The starting design was a 64-residue minibinder that laid two helices against the ATP-dependent Clp protease proteolytic subunit. All structures and binding effects described here were computed, not measured.

Target sequence: MQYFLDRKSRIIWIDKDIDSDLFNEIRQIIQYNKEDEENKIPVEERKAIKIYLHSYGRTLDSCFALLDIMKISKCPIYTYNLRACMSAAALIYINGHKRFAMPKSTVLLHSGSGGSSGSFDAVVAQTENYKRLMEMLKENILEHSTIDKAYLTKQMKKEWYIYIDQQIQYGLTDVVIDDITQLVG

Starting design: MTKEELEVAALERMAKRLRKSQKGGGSSKFWAQFLFKELIKNLKKLAKKNPKVYLPILKEVLKQ

A model of the two together, with the target as the first chain:
Amino acid sequence: MQYFLDRKSRIIWIDKDIDSDLFNEIRQIIQYNKEDEENKIPVEERKAIKIYLHSYGRTLDSCFALLDIMKISKCPIYTYNLRACMSAAALIYINGHKRFAMPKSTVLLHSGSGGSSGSFDAVVAQTENYKRLMEMLKENILEHSTIDKAYLTKQMKKEWYIYIDQQIQYGLTDVVIDDITQLVG
Amino acid sequence: MTKEELEVAALERMAKRLRKSQKGGGSSKFWAQFLFKELIKNLKKLAKKNPKVYLPILKEVLKQ
């Protein structure tokens, strides 16, 4: 029964490192959207898909497909930061249509790190690709927050740990959870 | 910050974010509009209970 209970409530758990594909999570979101389309549920009446997050995700690339699916979902998607949303998990979290966080939770935003290898031309191409990914990351954060662009650029040069007061201050979190009905309702 | 100060800040930041998102397209615009309506409904309830704190915020959010 845990699968049945999660399926009934449209719950998706992401409690792993995001350095593998998110295909199962994407498939679940597609399936819920398909069900509501087939049953002709009016968009405003559709049940939320709830994504519960505790992840130290290390690879930013692996989340962009999920972000694209979240953006086109006609089912509302609520994201819940249970303890830590870091790197790729932070992006998934802030892209929820409504975003909830536990009082002791953290969000980590950073430029990440990486290496390049191969021929000179391969290294140049990899570097340009990484530069483009970092611009996509920054644009996504600006779109989904109230952070000033210059300030974000400065803070992204380091490991930026963002606690609950700052999550609210920077528009990364919409609701601080202090009642169980805010988590399960 | 106190719990009340956090709640006030969250409502203000959410309103600002949702206005920005309403300029997007597709289903993101729809959910921004829907959630903005829910935010107004919540602010009205809060302003009834504590008008000194929440009525100014409600007025500011409704100002457009």

Along the binder's first helix, Lys3 and Arg17 formed salt bridges with the target's Asp178 and Asp174, respectively, while Ala10 rested on target Ile168. From the second helix, Ser27 and Ser28 hydrogen-bonded to the target backbone, and Trp31 lay among target residues including Val43, Pro76 and His97. Each candidate was made by swapping binder residues in the best design so far, the incumbent.

The first candidate put arginine in place of Lys3, methionine in place of Leu6, glycine in place of Ala10 and phenylalanine in place of Ser27. The old residues touched the target's Asp178, Asp165, Ile168, and Ile72 with Lys74, respectively. With these swaps came a prediction of far looser binding. The binder could not be placed reliably, so no contact could be blamed.

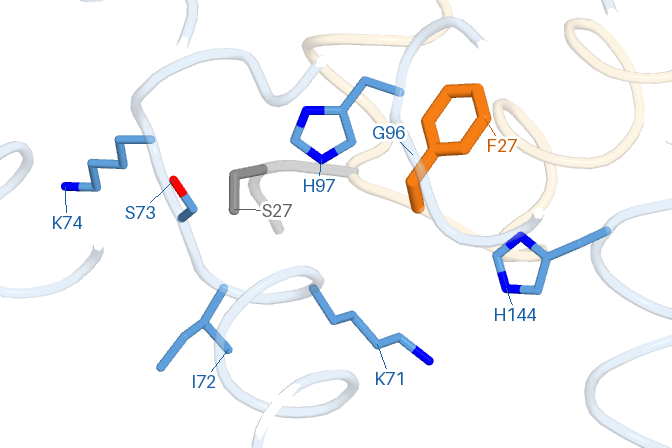
Phenylalanine in place of Ser27, overlaid on the earlier pose near target Ile72 and Lys74, with the old side chain gray, the new one orange and target residues blue. Throughout, dashed lines are the polar contacts of just the one model drawn; the text goes by what most predictions agree on, which may be fewer bonds.

Next came glycine in place of Ala10 alone, opposite the target's Ile168. Relative to the incumbent, this made the predicted interaction weaker, and the binder's position became uncertain. Glycine removes the contacting methyl group and makes a helix more flexible, and either could have mattered.

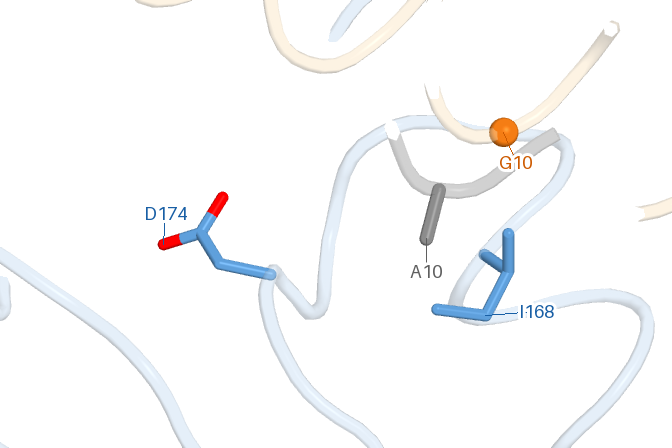
Glycine in place of Ala10, with target Ile168 and Asp174.

Proline in place of Arg17 changed a residue that paired with the target's Asp174 and lay against its Arg99 and His144. In this variant, modelled binding was much weaker than in the incumbent. No dependable arrangement emerged. Proline cannot supply the salt bridge and, lacking a backbone amide hydrogen, probably disturbed the helix too.

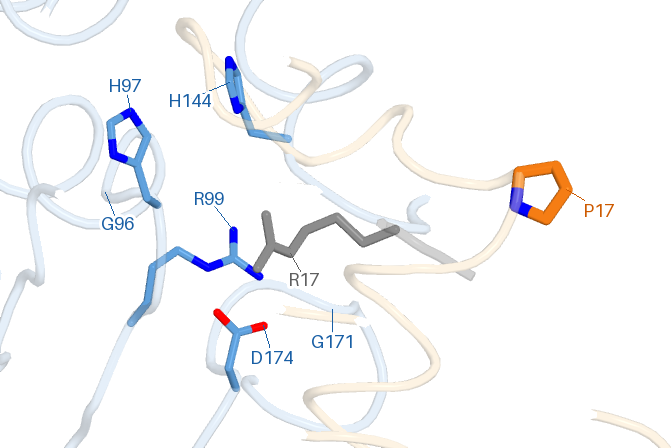
Proline in place of Arg17, overlaid on the earlier pose near target Arg99, His144 and Asp174.

Lysine in place of Ala9 lengthened a side chain that only grazed the target's Ile168. This candidate's predicted binding far outperformed the incumbent's, and the swap was carried forward. Lys9 lay against target Ile168 and Gln169, although binder Met1 left target Asp165 and binder Trp31 left target Cys75. Lysine formed no salt bridge here, so the gain plausibly came from its long hydrocarbon stem covering surface beyond alanine's reach.

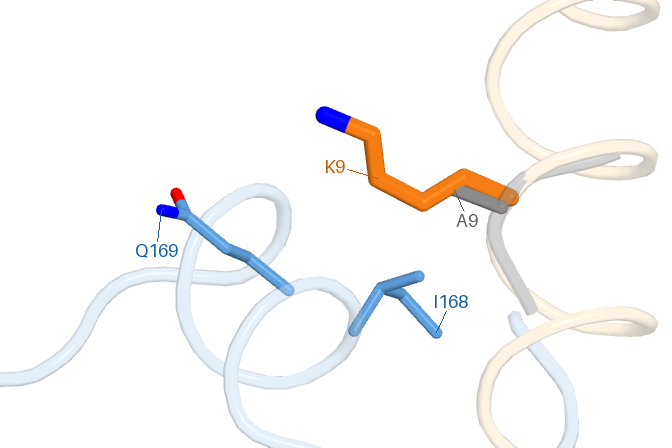
Lysine in place of Ala9, with target Ile168 and Gln169.

The next candidate combined glutamate in place of Leu6, alanine in place of Lys16, leucine in place of Phe30 and isoleucine in place of Phe34. On the target, Leu6 touched Asp165, Ile168 and Val176, Lys16 met Thr146, Phe30 covered Val43 and Glu44, and Phe34 brushed Glu44. The effect on computed binding was detrimental. Glu6 and Ala16 scarcely reached the target, Leu30 kept only target Val43, and Ile34 settled on target Glu44. Lost packing at position 6 was a plausible cause, though it was not isolated.

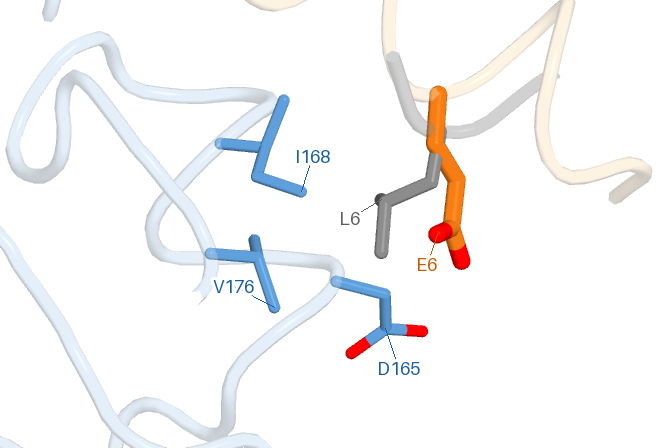
Glutamate in place of Leu6, with target Asp165, Ile168 and Val176.

Glutamine in place of Arg13 altered a residue that leaned on the target's Gln169 and hydrogen-bonded to its backbone. Introducing it gave tighter predicted binding, and this candidate became the incumbent. Gln13 still touched Gln169 and also lay against target Thr146, forming a hydrogen bond with it. Elsewhere, binder Met1 regained target Asp165 and binder Ser28 bonded to target His97. The shorter, neutral amide seemed well matched to the threonine's hydroxyl.

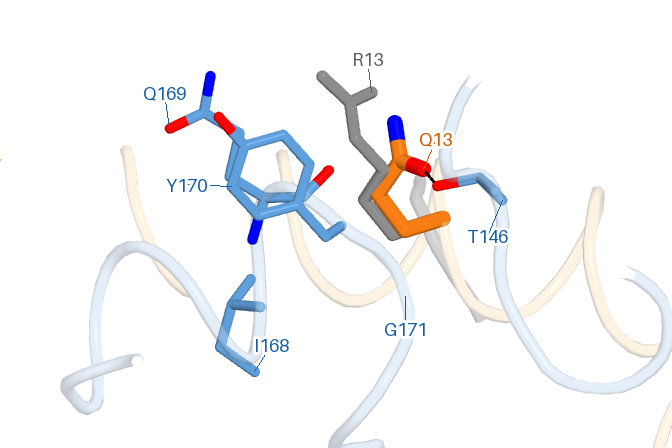
Glutamine in place of Arg13, with target Thr146 and Gln169.

Lysine was then tried in place of Arg17, which by now bonded to the backbone of the target's His97 besides contacting its Asp174, Arg99 and His144. Compared with the incumbent, the modelled interaction was far weaker, with no trustworthy placement. Positive charge alone was apparently insufficient. Arginine's longer reach and branched, hydrogen-bonding tip probably let it engage the acid and the backbone together.

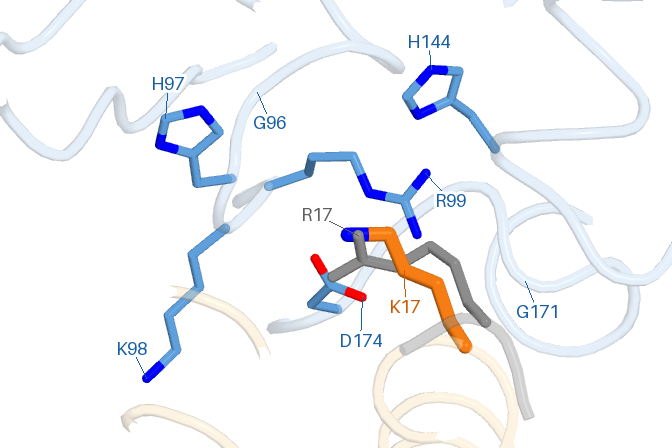
Lysine in place of Arg17, with target His97, Arg99, His144 and Asp174.

Lysine in place of Ala10 set a long, charged side chain where a methyl group had met the target's Ile168. In this variant, binding was predicted to be much weaker than in the incumbent. Lys10 still touched Ile168, but binder Met1 and Leu6 lost target Asp165, and binder Lys3 lost its salt bridge to target Asp178. The extra bulk may have levered the start of the helix away.

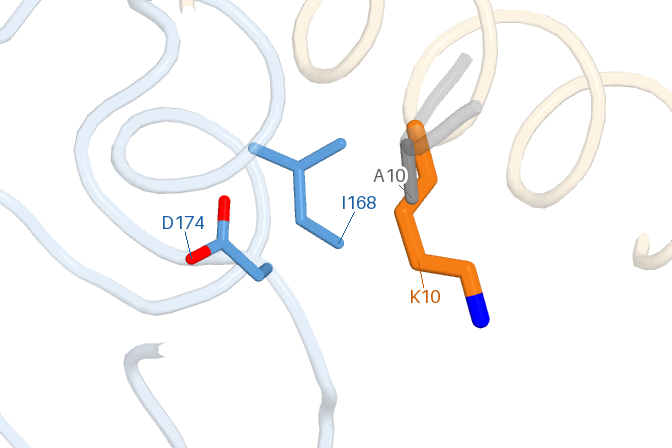
Lysine in place of Ala10, with target Ile168 and Asp174.

Another candidate carried isoleucine in place of Gln13, lysine in place of Arg17, histidine in place of Lys20 and tyrosine in place of Phe30. Their target partners had included, in order, Thr146, Asp174, the backbone of Leu142 and Ser145, and Val43 with Glu44. Its computed binding fell far short of the incumbent's, and its position was unresolved. Lys17 had been very damaging alone and might have sufficed here, so the other swaps could not be judged.

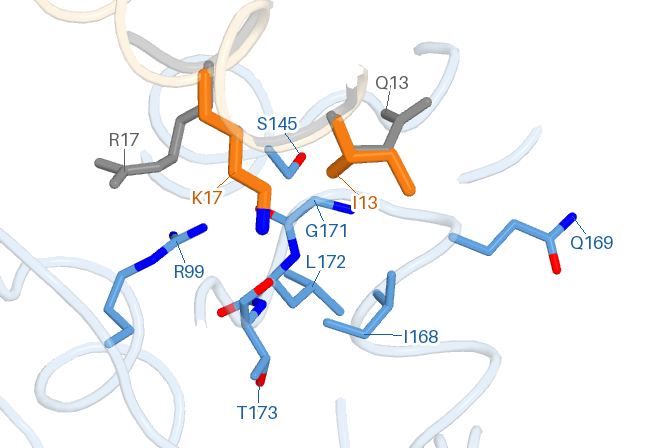
Lysine in place of Arg17 and isoleucine in place of Gln13, overlaid on the earlier pose near target Arg99, Ser145 and Gln169.

Asparagine in place of Gln13 and isoleucine in place of Met14 came together with proline in place of Ser21 and glutamate in place of Lys41. Gln13 had engaged target Thr146 and Gln169, and Met14 target Lys98 and Asp174, while the others had no lasting partner. The predicted effect was strongly detrimental. Asn13 hydrogen-bonded to the backbone of target Ile168 instead of to Thr146, and Ile14 lost steady contact, although binder Glu38 gained a salt bridge to target Lys98. Shorter reach at positions 13 and 14, or proline within the helix, could have been responsible.

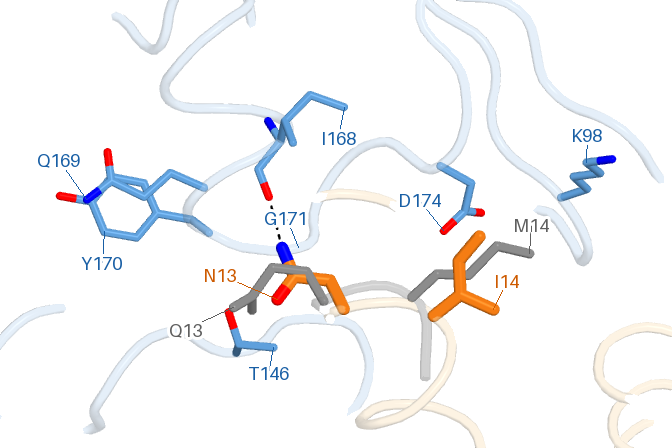
Asparagine in place of Gln13 and isoleucine in place of Met14, with target Lys98, Thr146, Ile168 and Asp174.

Leucine in place of Gln13 exchanged the amide beside the target's Thr146 and Gln169 for a hydrocarbon of similar size. Once it was introduced, modelled binding was far looser. Leu13 touched only Gln169, while binder Lys9 lost that same target residue and binder Lys16 lost Thr146. This supported the idea that glutamine's hydrogen bond helped seat the surrounding helix.

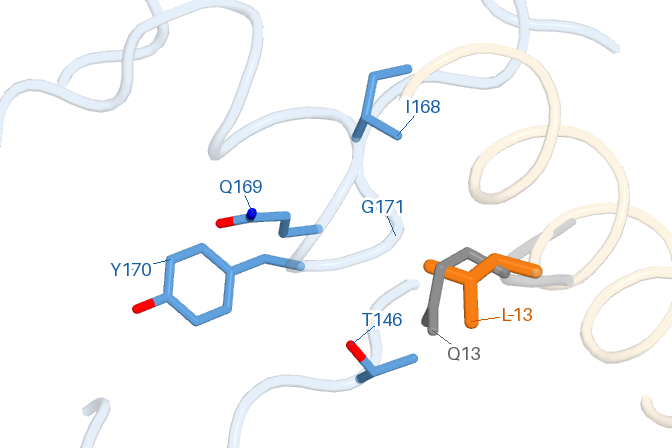
Leucine in place of Gln13, with target Thr146 and Gln169.

Arginine in place of Met14 changed the residue lying across the target's Lys98 and Asp174. Against the incumbent, the swap made the predicted interaction much weaker. Arg14 kept both neighbours but brought its positive charge close to Lys98, and binder Met1 lost target Asp165. Repulsion from the lysine probably outweighed any attraction to the aspartate.

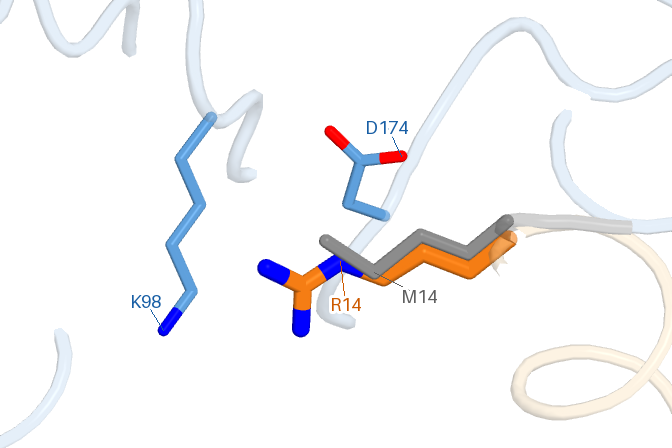
Arginine in place of Met14, with target Lys98 and Asp174.

The following candidate had leucine in place of Gln13, glutamate in place of Lys16, valine in place of Ser28 and arginine in place of Leu35. Gln13 and Lys16 had shared target Thr146, Ser28 had bonded to target Lys71 and His97, and Leu35 had rested on target His97 and Lys98. In this variant, the computed association was weaker than in the incumbent. The binder sat differently, with Leu13 on Thr146, Glu16 disengaged, Val28 skimming Lys71, and Arg35 on His97 near the target's like-charged Arg99. Lost hydrogen bonds and repulsion may both have contributed, but the contacts did not explain why the penalty was milder than with Leu13 alone.

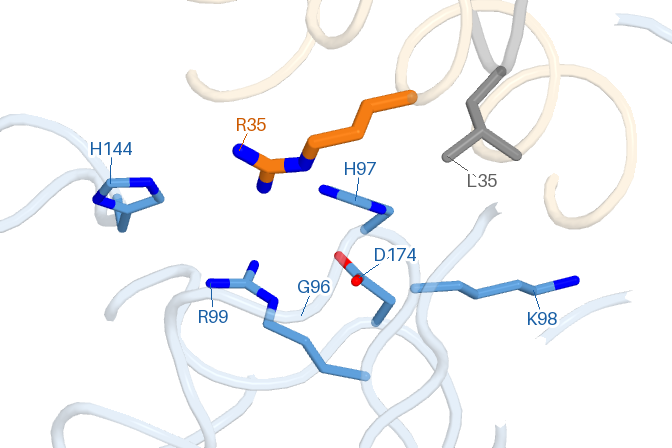
Arginine in place of Leu35, with target His97, Lys98 and Arg99.

Glutamine in place of Leu11, glutamine in place of Ser21, glutamate in place of Lys41 and isoleucine in place of Leu43 all changed binder residues without a consistent target contact. This candidate's predicted binding outperformed the incumbent's, and all four swaps were kept. Gln21 hydrogen-bonded to the backbone of target Glu143, and binder Glu38 paired with target Lys98, while binder Met1 and Ser28 let go of target Asp165 and His97, respectively. The new polar contacts may have helped, but no single swap could be credited. The same salt bridge had also appeared in the earlier Glu41 candidate, which fared poorly.

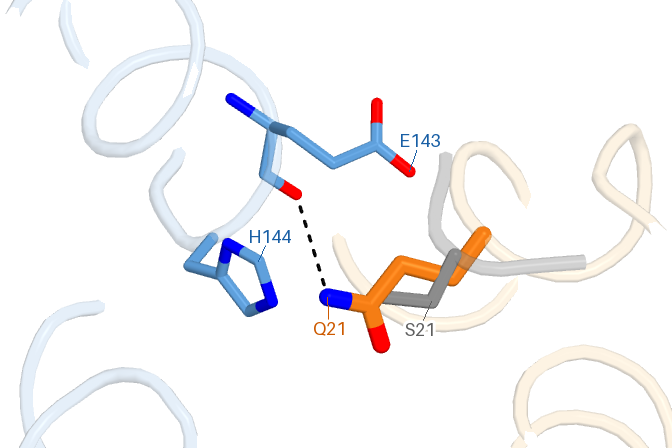
Glutamine in place of Ser21, with target Glu143 and His144.

Phenylalanine in place of Ser27 was then tried alone, where serine had bonded to the backbone of the target's Ile72 and touched its Lys74. The effect on modelled binding was about neutral, and the incumbent stayed. Phe27 spread over target Val43, Ile72, Ser73 and Lys74, and its backbone bonded to that of target Lys71. The broader contact may simply have offset the loss of serine's hydrogen bond.

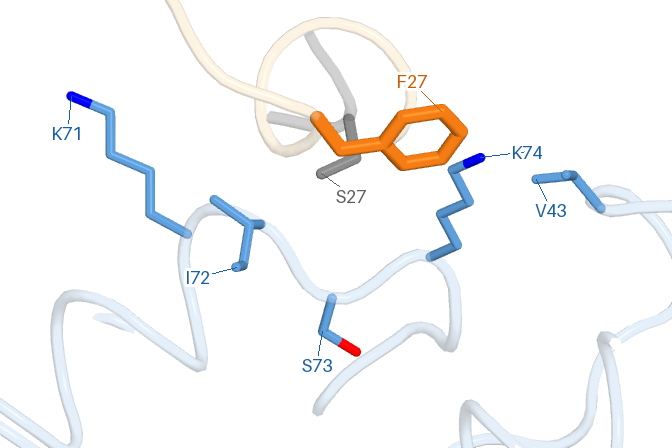
Phenylalanine in place of Ser27, with target Val43, Lys71, Ile72, Ser73 and Lys74.

Proline in place of Ala10 returned to the contact with the target's Ile168. Introducing it led to far looser predicted binding, with no reliable placement from which to read contacts. Proline probably distorted the helix. Taken with glycine and lysine, it suggested that this position needed a residue both small and comfortable in a helix.

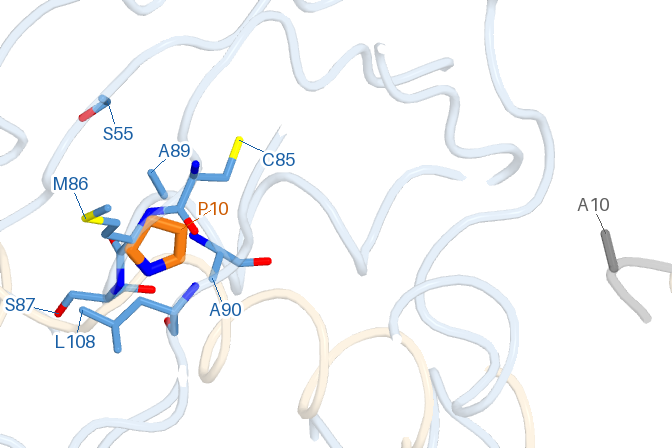
Proline in place of Ala10, overlaid on the earlier pose, with target Ser55, Cys85, Met86 and Leu108 among the residues drawn.

Asparagine in place of Trp31 replaced a ring system that touched the target's Val43, Glu44, Pro76 and His97 and bonded to the backbone of its Lys74. Relative to the incumbent, the computed interaction was weaker. Asn31 hydrogen-bonded to target His97 and the backbone of target Ser73, but of the old packing partners it kept only His97. Those polar bonds apparently could not replace tryptophan's broad surface.

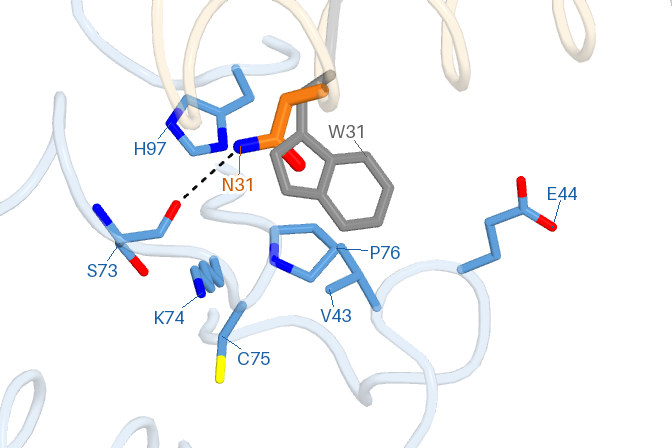
Asparagine in place of Trp31, with target Val43, Ser73, Lys74, Pro76 and His97.

The best design overall carried Lys9, Gln11, Gln13, Gln21, Glu41 and Ile43. It was predicted to bind far better than the starting design, and its interface was modelled with confidence.

Final design: MTKEELEVKAQEQMAKRLRKQQKGGGSSKFWAQFLFKELIENIKKLAKKNPKVYLPILKEVLKQ

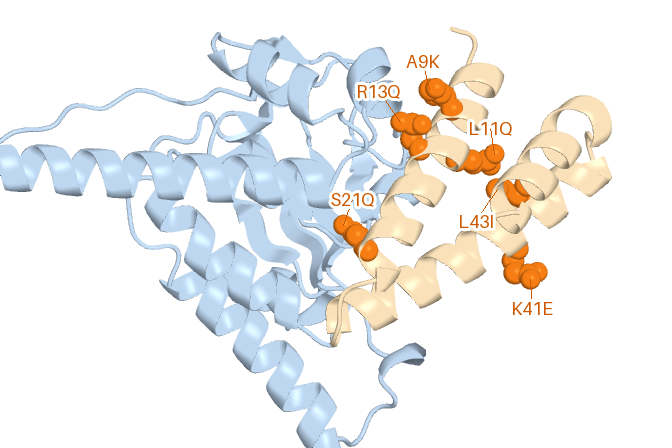
The whole final complex, with the target pale blue, the binder pale orange and the side chains that differ from the start as orange spheres.

For this target, the predictions favored an unbroken first helix with arginine at binder position 17, reaching the target's Asp174 and His97 backbone. Around target Ile168, they preferred a small alanine at position 10 and a long lysine at position 9. They also favored glutamine at 13 to hydrogen-bond with target Thr146, and uncharged methionine at 14 beside target Lys98. On the second helix, tryptophan's large aromatic surface suited position 31, while position 27 accepted either serine or phenylalanine. Leucine at 6 and 35 and glutamine at 21 had support only from combined swaps. The predictions argued against proline at 10 or 17, glycine or lysine at 10, leucine at 13, arginine at 14, a small polar asparagine at 31, and even the seemingly mild lysine in place of Arg17.